Nanobody designs against RidA

The target was the enamine deaminase RidA from unclassified Chloroflexota.

Target sequence: MPDRQLYSTRTKWEFQIGYSRAVRDGEHVRLAGTAGLDDNGAPVPGGAAAQMRRAFEIAERALKEVGARFEDVVMTRIYVKDATDIMDVSVVHGEVFRDIRPATTIVQAGFVDPGILVEIEMEALVRH

Starting nanobody (both chains numbered sequentially): QVQLQESGGGLVQAGGSLRLSCAASGRLSGVAAVGWFRQAPGKEREFVAAILTIDGKTKYVDSVKGRFTISRDNSKNTVYLEMNSLKPEDTAVYYCGALEYRFRGNRITILGFYWGQGTQVTVSS

Here is the predicted structure of the unmutated complex.
Amino acid sequence: MPDRQLYSTRTKWEFQIGYSRAVRDGEHVRLAGTAGLDDNGAPVPGGAAAQMRRAFEIAERALKEVGARFEDVVMTRIYVKDATDIMDVSVVHGEVFRDIRPATTIVQAGFVDPGILVEIEMEALVRH
Amino acid sequence: QVQLQESGGGLVQAGGSLRLSCAASGRLSGVAAVGWFRQAPGKEREFVAAILTIDGKTKYVDSVKGRFTISRDNSKNTVYLEMNSLKPEDTAVYYCGALEYRFRGNRITILGFYWGQGTQVTVSS
């Protein structure tokens, strides 16, 4: 697939299961679900807001590696563990996306790691 | 259209207590998250506590756990924040917020997001 760009963190498991953090195919970018993890893979402290801000840091790096930026994002999907965190994660989403206004879906979902409170997917369209 | 009005702020010495009130006017649905955020000068607005109208579940930021209690009086359409053992770092403008939403299965649709004007809390040493 000569026009595809794959971004990964180069971990062993990503190659074993065929996983990429981000995929760019032409103008279209898809970002895999991204949680607010520290460099050791543990959820950052400070609750859902802190985890979401960290997830946005990781997402921004992944977008940049495939030539995209938050301004190119057309769709966000927010997975949230607890309904008590919906208000807080919505405020954090607005800090980044207030003027970009992607299509946004919020889903209440369980996570295998019980410390994860929020996870973000994104789709972007890169225009010249 | 929902309007929120905070009250109960003021000046208090460290170790003291205050009770904030957030009264809603208009049609606040039976499905909402109502909560408190605070903003100190030069800082971003920070989540403090929330309560869900559907089941009364609560959430607190770690720095206030055990000191603050959020509660709701359904008959008065009012949410309270009881603040005990206050510290100088609790000094901020406190804003009441309400997020109105609907479930369809596990999908959440936001119907409205409303803010009060804020009430000052000042904790002196």

All structures and binding effects were predictions from computer-built interfaces, not measurements.

The first design, V34I+L99R, brought a steep predicted decline in binding. Binder L99 in CDR3 had rested against target I86 and M87, while V34 in CDR1 only grazed M87. The variant could not be placed reliably on the target. A charged arginine probably suited that hydrophobic patch poorly, though V34I may have contributed. The starting sequence remained the parent.

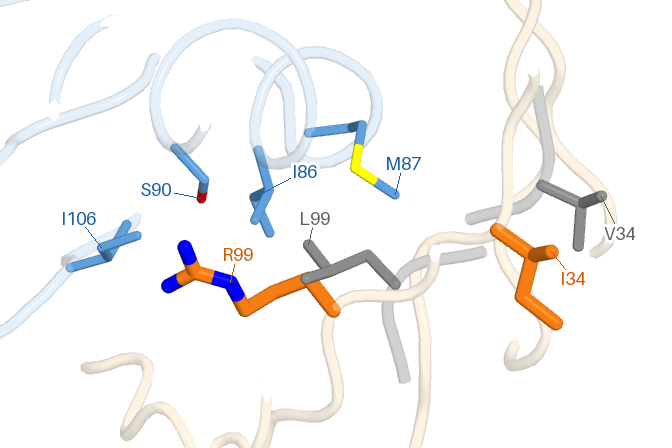
V34I+L99R near target I86, M87, S90 and I106, with old side chains gray, new ones orange and target residues blue. The close-ups each come from a single predicted structure, whose polar contacts are dashed; the discussion ignores those that don't recur across predictions.

The affinity of A33E+F113L was estimated to be higher than the parent's. In CDR1, A33 had touched only target M87, whereas the longer glutamate also reached T84 and hydrogen-bonded to the M87 backbone. In CDR3, L113 kept the phenylalanine's contact with target M87 but lost V91. The new hydrogen bond was a plausible source of the gain, although neither swap was tried alone. This design became the parent.

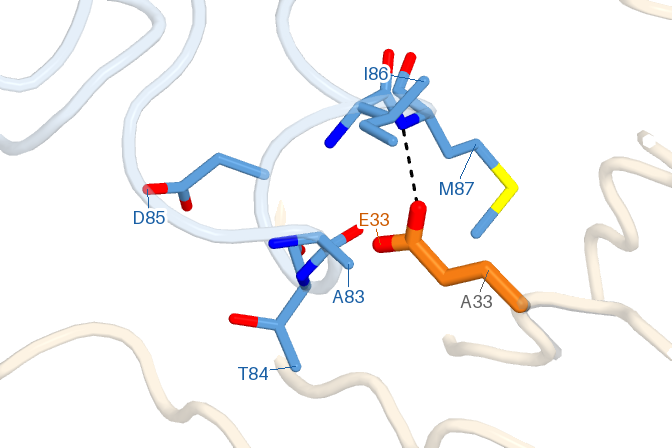
A33E beside target T84, D85, I86 and M87.

Given K57N+T58P in CDR2, the model expected diminished binding. Binder K57 had formed a salt bridge with target D82 and lain against T84. The shorter, neutral asparagine lost the bridge and only brushed T84, and P58 gave up the threonine's faint contact there. Losing the charge pair probably mattered, and proline may also have strained the backbone. The parent was kept.

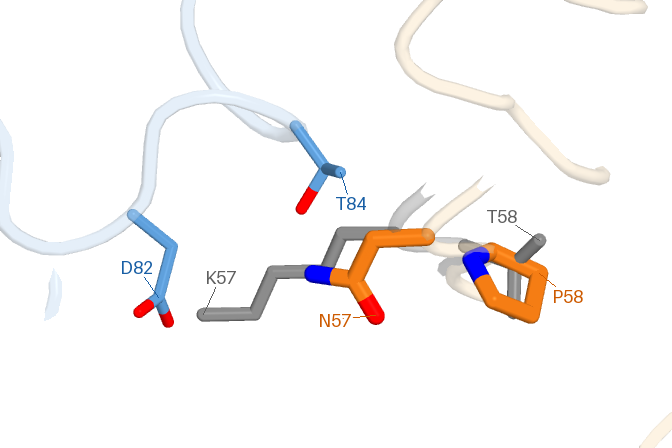
K57N+T58P with target D82 and T84.

L99V+I110L was predicted to be highly detrimental to binding. Both CDR3 swaps stayed hydrophobic, but V99 kept only target M87 and lost I86, while L110 left target I106 and merely skimmed S90. This surface seemed to depend on side-chain length and branching as well as hydrophobicity. Both swaps were dropped.

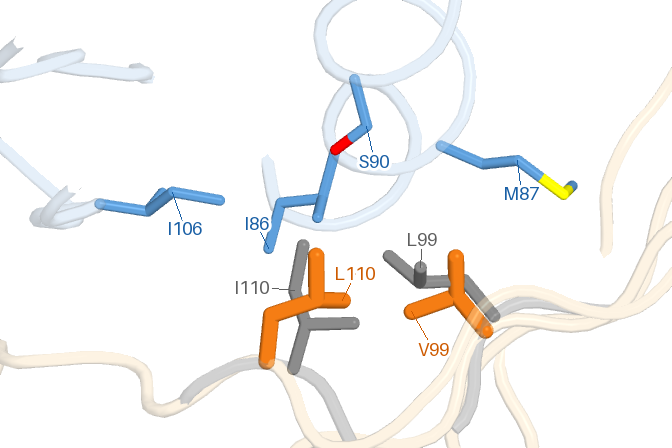
L99V+I110L with target I86, M87, S90 and I106.

With I108V+L113V, engagement with the target likely faded. Binder V108 retained the isoleucine's contacts with target I86 and I106, including the backbone hydrogen bond to I106, but V113 no longer reached M87. Binder N106 also lost its packing and a hydrogen bond at target Q108. Shortening the two CDR3 side chains may have loosened the loop's fit, and the parent stayed.

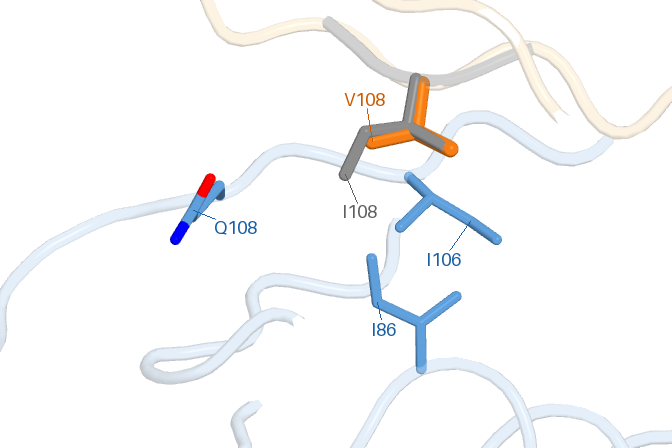
I108V with target I86, I106 and Q108.

G97K+I110L was classified by the prediction as strongly affinity-reducing. Binder G97, at the base of CDR3, had been just within reach of target M87, and I110 had sat against target I106. No dependable bound structure emerged. Lysine may have needed room that glycine had not, but I110L had already appeared in another large loss and could have been responsible. Neither swap was kept.

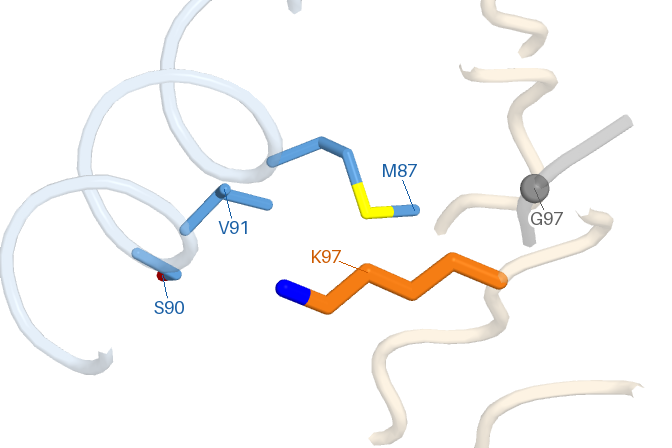
G97K near target M87, S90 and V91.

Introducing E33L+V34A into CDR1 gave a sharp drop in predicted binding. Binder E33 had contacted target T84 and M87, and a leucine side chain could not reproduce its hydrogen bond to the M87 backbone. V34 had hardly met the target, so shrinking it may instead have disturbed the nanobody's own packing. The model offered no trustworthy pose to check either idea, and the parent stood.

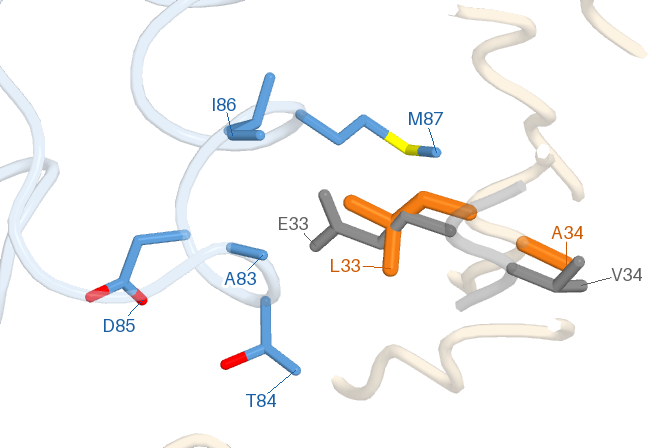
E33L+V34A near target A83, T84, I86 and M87.

For N106F+I108T, estimated affinity was far below the parent's. These CDR3 positions had paired with a target strand, binder N106 through backbone hydrogen bonding to Q108 and binder I108 likewise to I106. I108 had also packed against target I86 and I106. The variant's placement was uncertain, but a bulky ring and a smaller, polar threonine could have upset the pairing. The design was set aside.

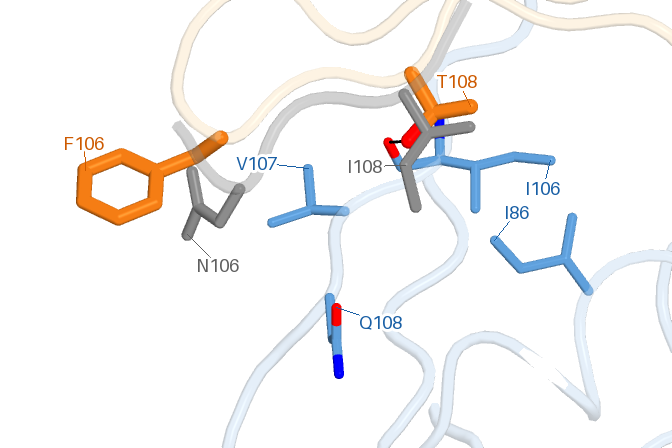
N106F+I108T with target I86, I106, V107 and Q108.

The model expected weaker binding from K59S+I110Y. In CDR2, S59 still touched target T84 but lost the lysine's salt bridge to D85. Binder Y110 kept the contact with target I106 and added packing and a hydrogen bond at S90. The lost charge pair may have outweighed those additions, which left the value of tyrosine alone unresolved. The parent was retained.

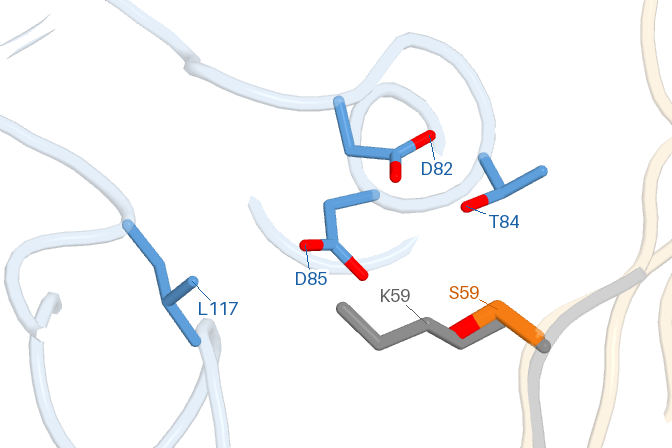
K59S with target D82, T84, D85 and L117.

For predicted binding, L52N+G97Y was very harmful. Binder L52 in CDR2 had covered target A83 and T84, and G97 had lain at the fringe of M87. The model settled on no clear binding mode. Asparagine offered less nonpolar surface than leucine, and tyrosine, like lysine before it, may have been too large for position 97. Neither swap went forward.

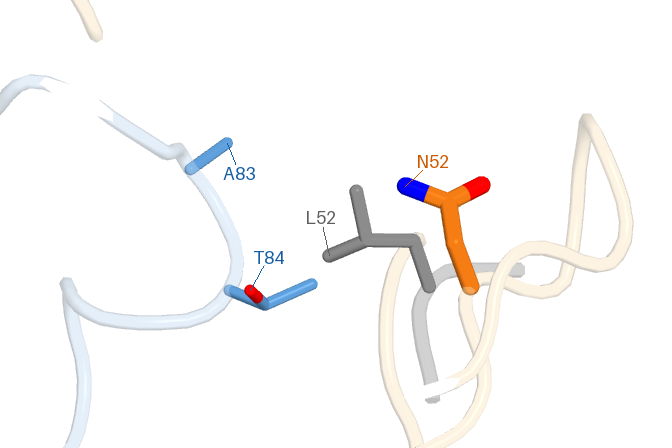
L52N with target A83 and T84.

The L52E+R107K variant's hold on the target likely weakened greatly. Binder E52 kept target T84 but lost A83, and brought a negative charge to a region already bearing target D82 and D85. In CDR3, K107 touched the target strand as lightly as arginine had. The contacts pointed more toward position 52, without proving it. The parent was unchanged.

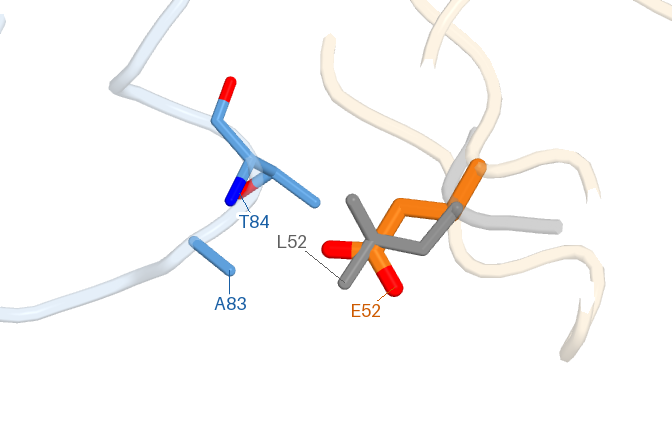
L52E with target A83 and T84.

The prediction classed Y101W+F103R as affinity-enhancing. Binder Y101 had only grazed target A83 and I86, and the larger tryptophan ring settled against both. F103 had made no lasting contact, whereas R103 hydrogen-bonded to target Q108. Either CDR3 swap could have supplied the gain, as each put a poorly engaged position to use. This design became the new parent.

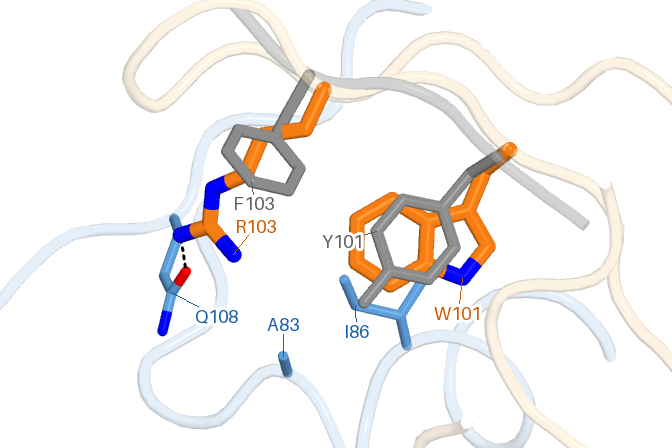
Y101W+F103R with target A83, I86 and Q108.

Introducing E33R+K59Q produced a large decline in modelled binding. In this parent, binder K59 bridged to both target D82 and D85, and E33 still hydrogen-bonded to the M87 backbone. Glutamine lacked the charge for those bridges, and arginine could not accept a hydrogen bond as glutamate could. No reliable complex was obtained to separate the effects, and both swaps were discarded.

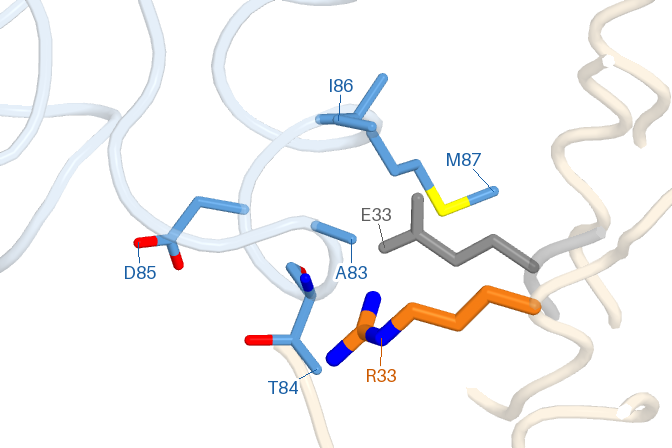
E33R near target T84, D85, I86 and M87.

The affinity of N106Y+I108T was estimated to fall below the parent's. Binder Y106 still lay against target V107 but lost the backbone hydrogen bond to Q108. Binder T108 held on to target I106, backbone bond included, but lost I86. As with N106F+I108T, an aromatic paired with threonine seemed to fit the strand less well than asparagine with isoleucine. The parent was kept.

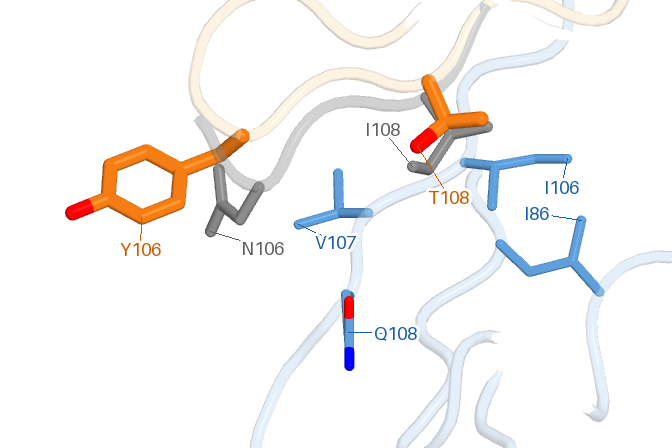
N106Y+I108T with target I86, I106, V107 and Q108.

Given L52Y+K59R, the model expected much poorer binding. Binder Y52 touched target T84 but not A83. R59 exchanged the salt bridges with target D82 and D85 for one with D88, and hydrogen-bonded to the T84 backbone. Binder E33 lost its hydrogen bond, and both it and K57 lost their packing against T84. The larger side chains apparently disturbed their neighbors even though the charge was preserved. The design was dropped.

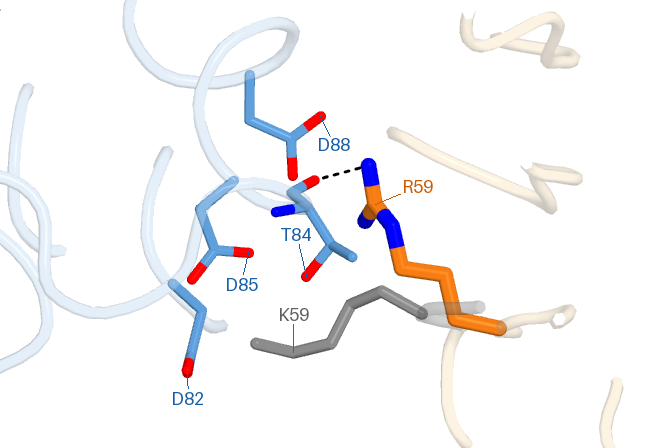
K59R with target D82, T84, D85 and D88.

L52A+L113H was computed to be severely detrimental to binding, and the variant had no convincing pose. Alanine was probably too short to cover target A83 and T84 as binder L52 had. L113 made only slight contact with target M87 in this parent, but a polar histidine beside that methionine may have added to the cost. The parent stayed.

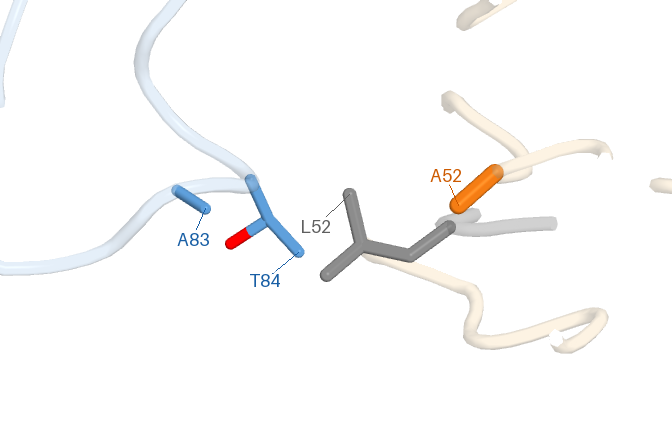
L52A with target A83 and T84.

With G35Y+A98L, engagement likely fell away sharply. Binder G35 in CDR1 and A98 in CDR3 were both tiny residues at the margin of target M87. The model could not position the variant with any certainty. The larger side chains may have crowded the space around the methionine or disrupted the nanobody itself. Neither was adopted.

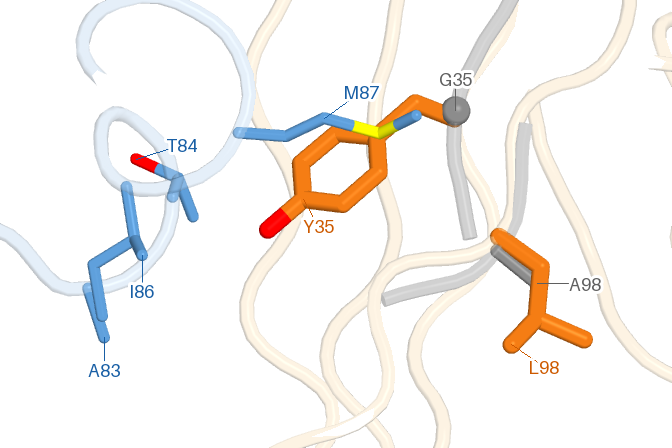
G35Y+A98L near target A83, T84, I86 and M87.

A32G+R107I was classified as affinity-enhancing in the prediction. Binder position 32 in CDR1 made no stable target contact before or after. R107 had skimmed target T105 and I106, whereas I107 packed against target V107. A β-branched, hydrophobic residue plausibly suited this strand pairing, although an indirect effect of glycine could not be excluded. The gain came despite binder W101 losing target A83 and binder N106 losing target V107. Both swaps were carried forward.

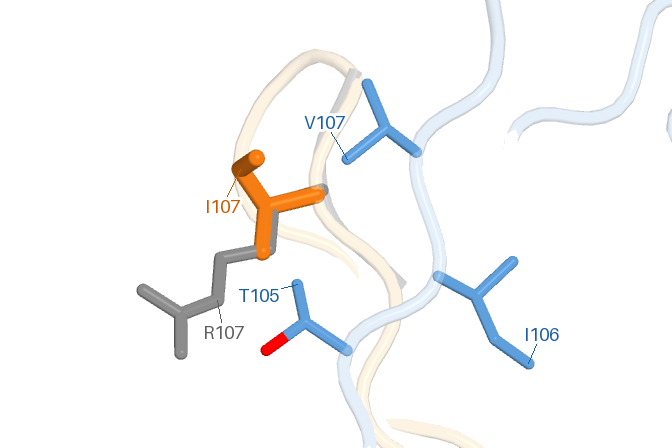
R107I with target T105, I106 and V107.

That design was the best overall. It carried A32G+A33E+Y101W+F103R+R107I+F113L, had a confidently modelled interface, and was predicted to bind far better than the starting nanobody.

Final sequence: QVQLQESGGGLVQAGGSLRLSCAASGRLSGVGEVGWFRQAPGKEREFVAAILTIDGKTKYVDSVKGRFTISRDNSKNTVYLEMNSLKPEDTAVYYCGALEWRRRGNIITILGLYWGQGTQVTVSS

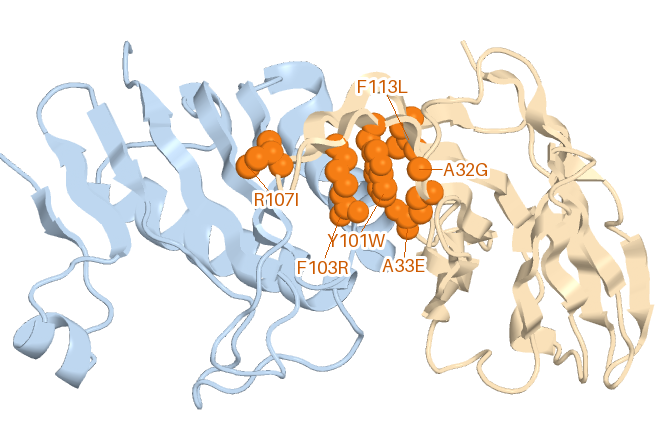
The final complex, with the target pale blue, the binder pale orange and side chains that differ from the start as orange spheres.

Since every design combined swaps, the preferences at single positions remained inferences. The predictions favored hydrophobic cover for target I86, M87 and V91, supplied by binder L99, W101, I108 and L113 together with framework F37 and W115, which were never varied. Along the target strand from I106 to Q108, they favored backbone pairing through binder N106 and I108, isoleucines at 107 and 110, and a hydrogen-bonding arginine at 103. Around target D82 to D85, they favored binder lysines at 57 and 59 for salt bridges and leucine at 52 against A83 and T84, with glutamate at 33 reaching the target M87 backbone.

The predictions disfavored designs that replaced binder L52 or K59, even with arginine at 59, or that shortened the aliphatic CDR3 contacts or made them polar. They also argued against bulky residues at binder positions 35, 97 and 98, changes to V34, and aromatics at 106 combined with threonine at 108. Each predicted gain had added a contact at a lightly engaged position while leaving the central packing, salt bridges and strand pairing in place.